Substitutions in a minibinder against a Campylobacter acetyltransferase

The target, from Campylobacter UDP-4-amino-4,6-dideoxy-beta-L-AltNAc O-acetyltransferase, has the sequence: MCELINFTQLSPDEAEMILAWRNDKRVAKFMKTKFISRESHFKFLQNLKDGGDKRYFLVKDGGYVGVIDFTNITDESCEFGLYANPELKGVGKILMSAVLKYAFEILGVEELRACAYKGNAAALGLYEKFKLLPCGEDEEFLYLKITQNSYNTAKGNS

The starting design, a 65-residue minibinder, is: VLDPNVERIILFDDTIQLRVGGVWNRYRLRDDGRRTRTFVYEDRDGEERTLRRPLPRALRRRARR

Folding the sequences together gives this model.
Amino acid sequence: MCELINFTQLSPDEAEMILAWRNDKRVAKFMKTKFISRESHFKFLQNLKDGGDKRYFLVKDGGYVGVIDFTNITDESCEFGLYANPELKGVGKILMSAVLKYAFEILGVEELRACAYKGNAAALGLYEKFKLLPCGEDEEFLYLKITQNSYNTAKGNS
Amino acid sequence: VLDPNVERIILFDDTIQLRVGGVWNRYRLRDDGRRTRTFVYEDRDGEERTLRRPLPRALRRRARR
């Protein structure tokens, strides 16, 4: 059982907690923006209440496990991101499983995309384990994707 | 795309629960085709019902008219 808490519904303590995670060096080093001020963070949370093509969720599985997000959402596809509570180890599969269920079972997209620094061995290993396939690259990043059909096949074989 | 009013989601192996406007809605997930999902929910009497529209109405409103 896994609970997704929309960022639009975070308690004040939850909002402070995810800001601390996001600014932790272990998390931030893989992000484009290395530091987020409290003012920007709370403005971002407020802006999410207006809707749009973005969804951010705090993931709870007994305890607070991490964050997953979905951006550039269309009927056909979206991108995702995730980061773990930096005090935890080995929770990537929980986050990735939640990403796949939300994208393919709730949104119903045909294609889910990821982007990771080429040096991010943990993320790349996680994505390979969950059958995301490389689909492009630039100087810094590897781009990967997985389809609804691939998800359905893997789910049926479990 | 989900309605921005979706407050919480609970993911079980075979069900999804969505909290919207303070009310929990339960959906049973079925794979009735390679590309199509049908949300199935139980009413208060335990009767299984099929959701005719798999996306909430508010999500369809976000698709511009």

The site comprises the target's N-terminal strand and a neighbouring helix. Binder E7, I9 and L11 pair backbone to backbone with target N6, L4 and C2, respectively. Binder I9, L11 and I16 cover a largely hydrophobic surface that includes target L4, F57, A98, Y102 and I106. All structures and binding changes described here are computed, not measured. Each design is built on the best so far, the incumbent, and compared with it.

Judged against the starting design, L2A+E7D has a far looser predicted hold on the target. Binder L2, in a loop, had hydrogen-bonded through its backbone to target R55, while E7, on the first strand, lay against target Q9. The shorter aspartate may reach Q9 poorly and is less suited to a strand, but no reliable complex emerges to check this.

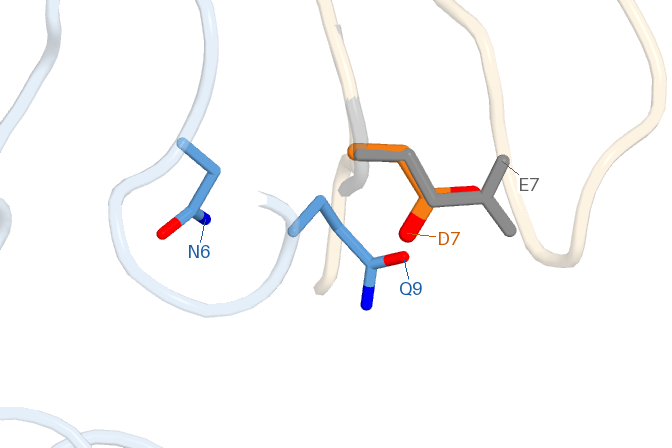
Binder E7D near target N6 and Q9, with the old side chain gray, the new one orange and target residues blue. The close-ups each come from a single predicted structure, whose polar contacts are dashed; the description keeps to bonds found in a majority of the models.

The I9V+L29N design is predicted to bind worse and is dropped. Binder I9 had nestled among target L4, F57, Y102 and I106, whereas L29, on the third strand, only grazed target E105. Valine, one carbon smaller, may underfill that hydrophobic cluster, although the binder's new placement is uncertain.

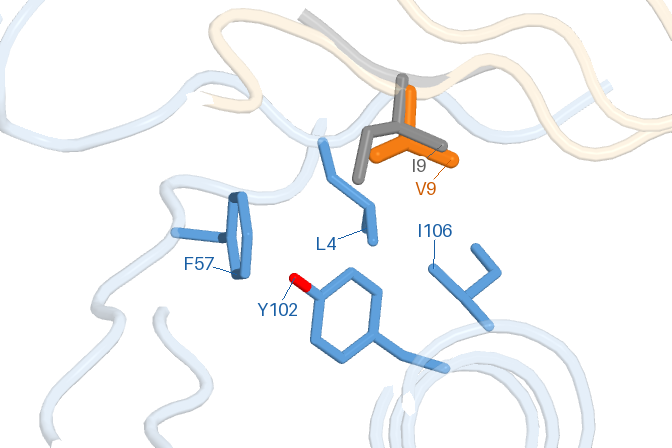
Binder I9V with target L4, F57, Y102 and I106.

Within the binder, R8W+R62W greatly decreases the computed affinity. Tryptophan cannot reproduce the salt bridge from first-strand R8 to target E3, while helical R62 had no stable contact. Losing the charge pair is a plausible cause, but the design has no dependable pose.

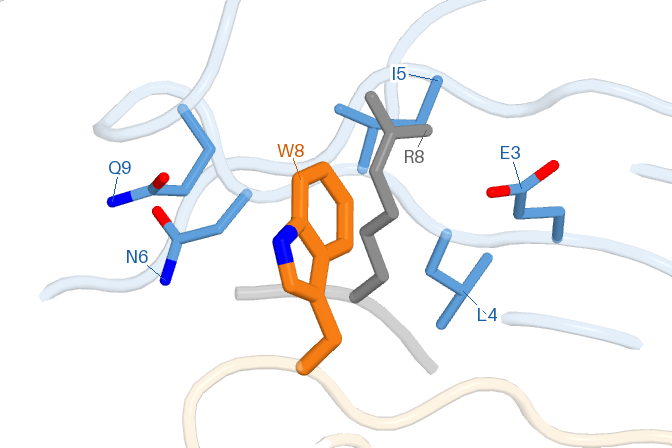
Binder R8W, overlaid on the earlier pose, with target E3, I5 and their neighbours.

With D3E+P56R+R62H, the binder is predicted to bind more strongly than the incumbent. Its loop residue D3 had scarcely reached target R55; the longer glutamate forms a salt bridge and a backbone hydrogen bond there, plus a hydrogen bond to target Y102. In the binder's helix, P56 had no lasting contact, whereas R56 forms a salt bridge with target D75 and hydrogen-bonds to the backbones of target I106 and L107. Arginine offers both a charge and a backbone NH that proline lacks. Binder position 62 stays out of contact, the pose shifts, and binder L2 loses its bond to target R55. Either new salt bridge could contribute, and all three substitutions are carried forward.

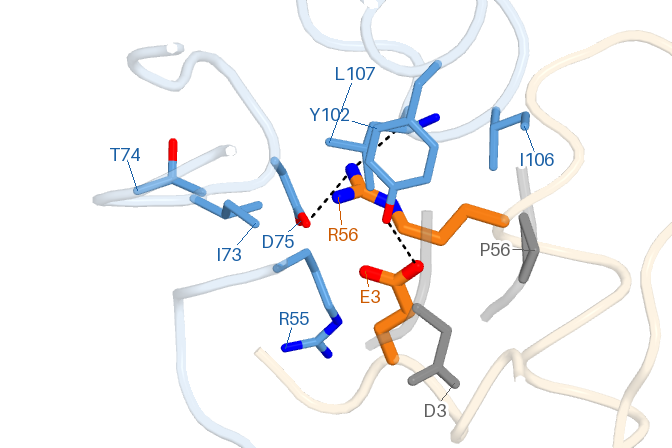
Binder P56R and D3E, with the old binder overlaid on the new pose, near target R55, D75, Y102, I106 and L107.

Against this incumbent, the modelled hold of L29N+P54T is far firmer, and both substitutions are kept. Binder position 29 makes no steady contact before or after. In a binder loop, P54 had rested on target L107 and G108, and T54 retains only G108. Nearby, binder R56 gains a hydrogen bond to the backbone of target G108, and L59 replaces R56 in packing against target L107, though binder R35 loses a bond to target N152. Removing the rigid proline may let this segment settle better, but neither substitution is tested alone.

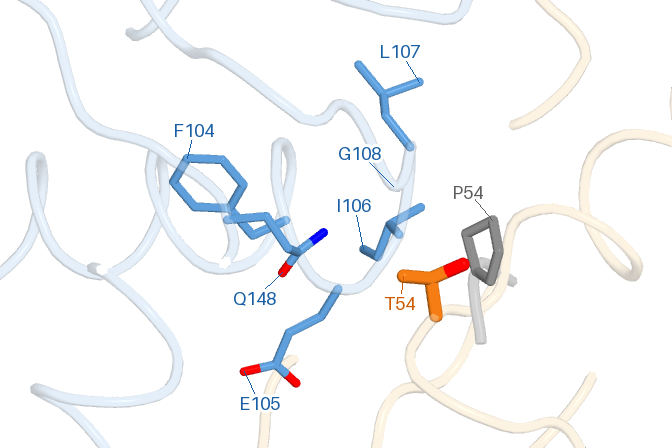
Binder P54T with target F104 through G108 and Q148.

The I9V+L11I+Y27F design is expected to bind far worse and is discarded. Strand pairing survives, but binder V9 no longer reaches target F57 or I106, and I11 gives up target L4 and A98. Binder position 27 remains outside the interface. Poorer hydrophobic filling probably contributes, along with contacts lost by binder R37, T54 and L55.

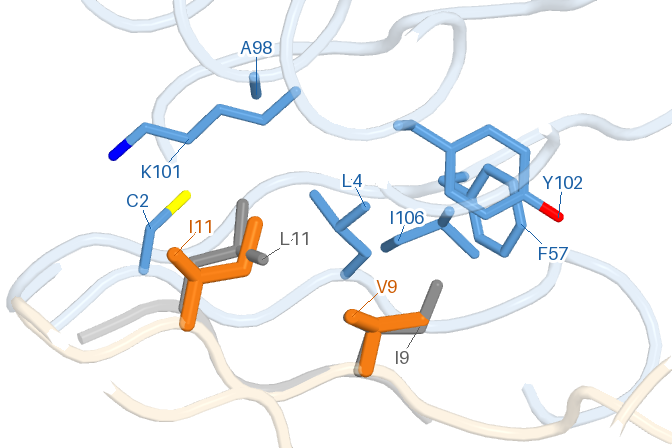
Binder I9V and L11I with target L4, F57, A98, K101, Y102 and I106.

Introducing Q17D+G33P sharply lowers the predicted affinity. Neither binder position, in the second strand and a loop respectively, has a stable contact before or after, so direct contacts do not explain the result. The pose shifts and binder R37 and T54 lose contacts, perhaps through a change in the binder's own conformation.

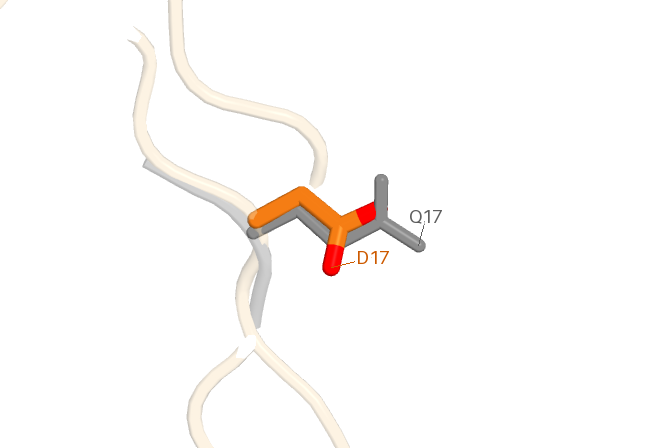
Binder Q17D, with no target residue near enough to draw.

For L11I+R56P, computed binding is much weaker than the incumbent's, and no trustworthy pose results. Binder L11 had lain against target L4, A98 and K101, while R56 hydrogen-bonded to the backbones of target D75, I106, L107 and G108. Proline cannot donate such bonds, and isoleucine's different branching may add to the damage.

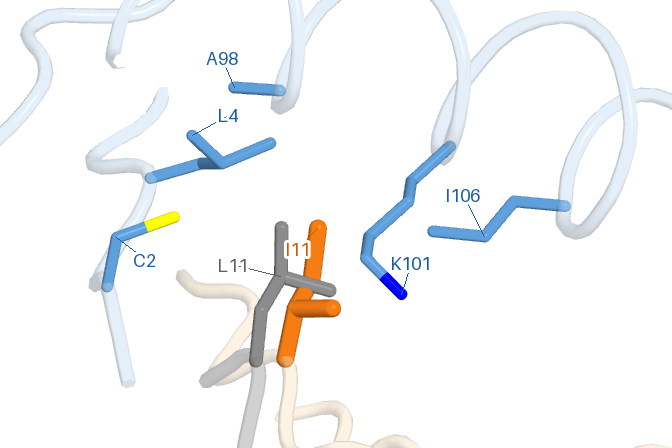
Binder L11I with target C2, L4, A98, K101 and I106.

Compared with the incumbent, T54P+R56P has a far looser predicted grip and cannot be placed with confidence. It replaces binder T54, which touched target G108, and removes the hydrogen-bond donors of R56, probably disabling that segment. The starting design had a defined interface with both prolines, so their effect seems to depend on the remaining sequence.

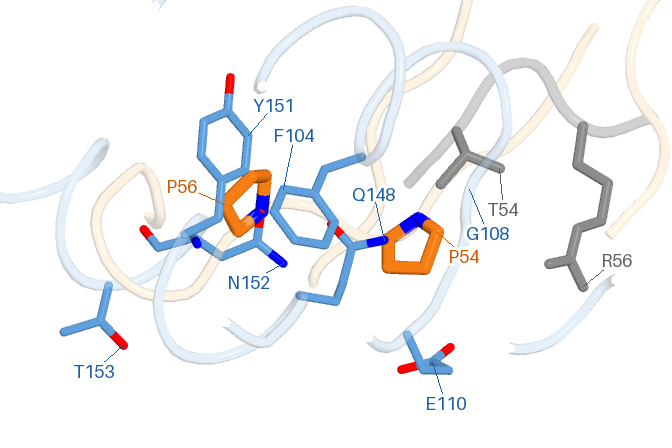
Binder R56P and T54P, overlaid on the earlier pose, with target F104, G108, E110, Q148 and Y151.

The L2P+R37G design binds far worse in the prediction and is set aside. Binder L2 had only brushed target I73, and proline makes no steady contact. Binder R37, in another loop, had a salt bridge to target E105 and a hydrogen bond to N152, both lost with glycine. Their loss may explain the result, together with a shifted pose that costs binder residues 54 to 56 several contacts.

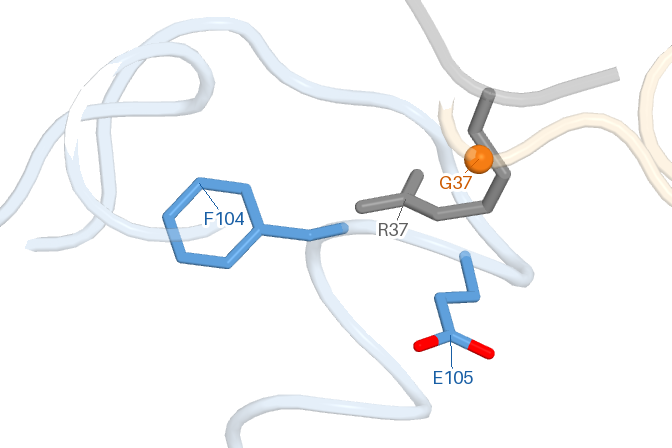
Binder R37G, with the old binder overlaid on the new pose, near target F104 and E105.

Within the binder, D13P+G21A+N25A greatly reduces the modelled affinity. Loop position 13 just grazes target K101 either way, and positions 21 and 25 have no stable contact, leaving no local explanation. The binder shifts, gaining some packing but losing the hydrogen bonds from its R37 to target N152 and its L55 to target E105.

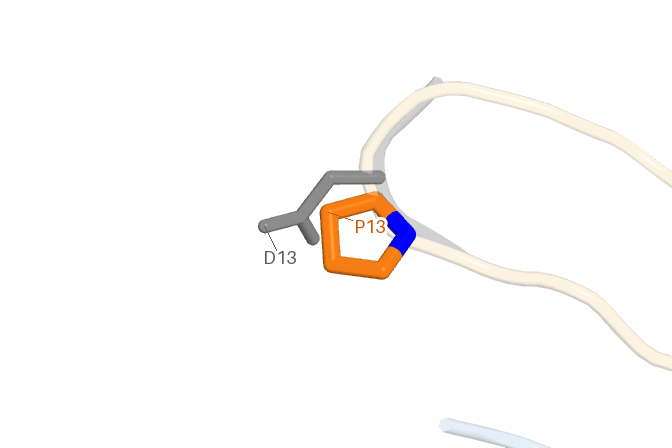
Binder D13P, with no target residue close enough to show.

The I9V+L11I+R53A design is predicted to bind much less strongly than the incumbent. Binder V9 again loses target F57 and I106, and I11 loses L4 and A98, here with a shift in pose. Alanine removes only marginal contacts between binder loop residue R53 and target F104 and Q148. The recurrence with a different third substitution suggests that the shared strand pair is responsible.

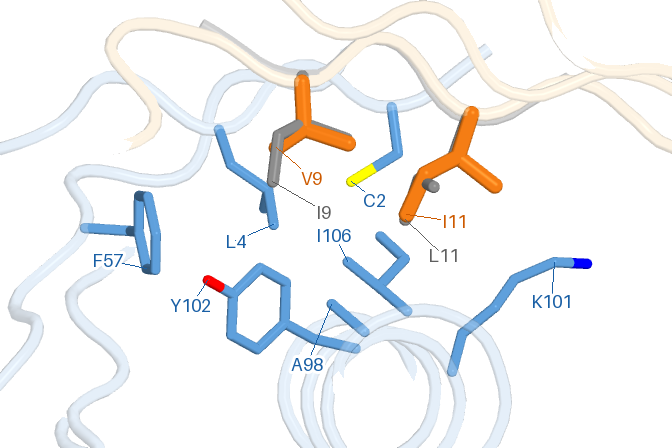
Binder I9V and L11I beside target L4, F57, A98 and I106.

Judged against the incumbent, the computed hold of F12W+R37M is far looser. Binder loop residue F12 had rested on target M1, where the larger tryptophan may fit poorly. Methionine at binder position 37 keeps a long side chain but lacks the charge to pair with target E105. No dependable pose is available to separate these explanations.

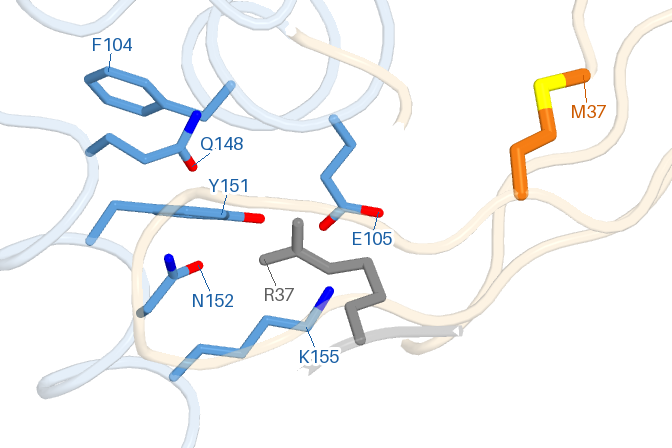
Binder R37M, overlaid on the earlier pose, with target E105, Y151, N152 and K155.

The I9V+F12P design is expected to bind far worse and is dropped, with no reliable placement. Besides shortening binder I9, it removes the aromatic ring of F12 from against target M1 and constrains the backbone just beyond the paired strand. Either substitution could be responsible.

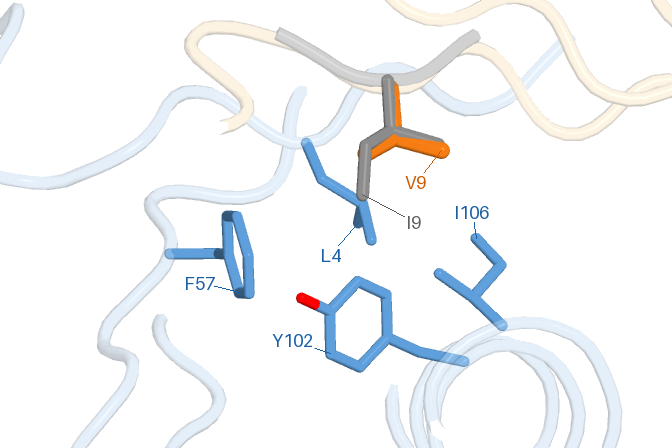
Binder I9V among target L4, F57, Y102 and I106.

Within the binder, L2A+L11I greatly decreases the predicted affinity. Alanine gives up only a glancing contact with target I73. Binder I11 keeps its strand pairing and its packing against target L4 and K101, but exchanges A98 for I106. The pose shifts, and binder R37, T54 and L55 lose contacts. Branching closer to the backbone may seat the strand differently, though a contribution from position 2 cannot be excluded.

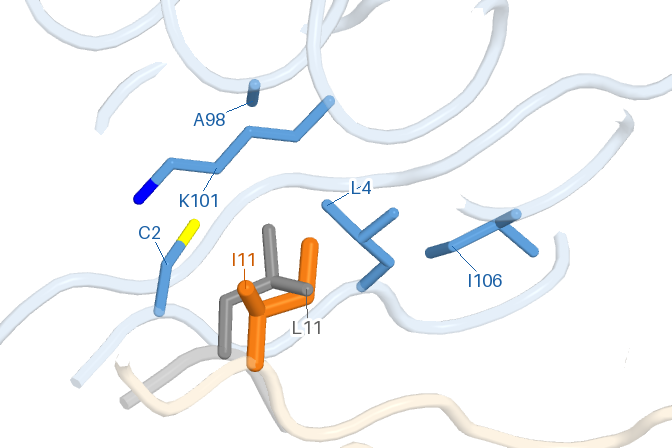
Binder L11I beside target L4, A98, K101 and I106.

With I10V+D13P+R37H, modelled binding is much weaker than the incumbent's. Binder strand position 10 still lies against target M1, and position 13 still skims target K101. Binder H37 keeps the hydrogen bond to target N152 and packs against E105 and Y151, but this shorter, mostly neutral side chain forms no salt bridge. That loss may contribute, as may the contacts lost by binder T54 and L55 and the proline at position 13.

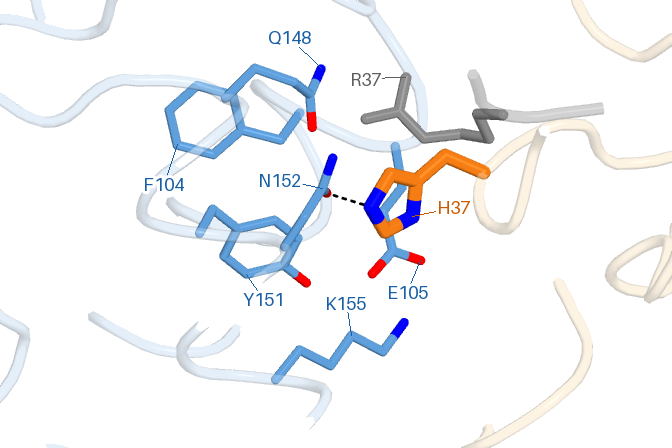
Binder R37H, with the old binder overlaid on the new pose, near target E105, Y151, N152 and K155.

The best design overall carries D3E+L29N+P54T+P56R+R62H and is predicted to bind far better than the start, through a confidently modelled interface. Its sequence is: VLEPNVERIILFDDTIQLRVGGVWNRYRNRDDGRRTRTFVYEDRDGEERTLRRTLRRALRRHARR

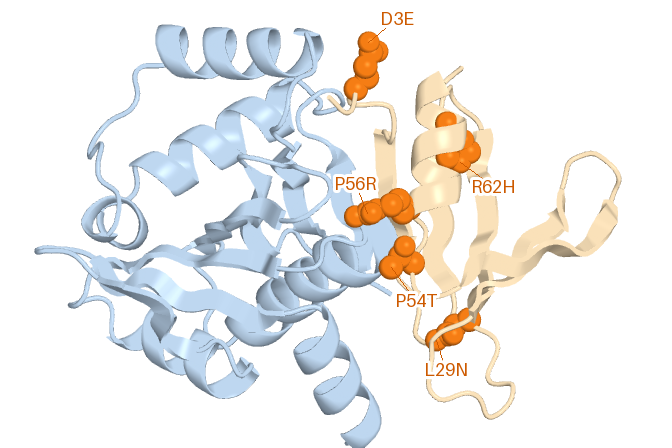
The final complex, with the target pale blue, the binder pale orange and the side chains that differ from the start as orange spheres.

The predictions favour a binder that pairs its first strand with the target's N-terminal strand and fills the adjacent hydrophobic surface, with isoleucine at position 9 and leucine at 11. They also favour arginine at binder positions 8 and 37, opposite target E3 and E105. A second anchor comes from binder residues 54 to 60: threonine at 54, leucines at 55 and 59 against target I106 and L107, arginine at 56 donating hydrogen bonds to the target backbone, and arginine at 60 pairing with target D75. Glutamate at binder position 3 is retained, although in the final complex it holds target R55 only through a backbone hydrogen bond.

Because every design combines substitutions, these preferences are inferred rather than isolated. On that basis, the predictions argue against valine at binder position 9, isoleucine at 11, loss of the positive charge at 8 or 37, and proline at 54 or 56. They also counsel care at positions with no target contact, where substitutions can shift the whole binder.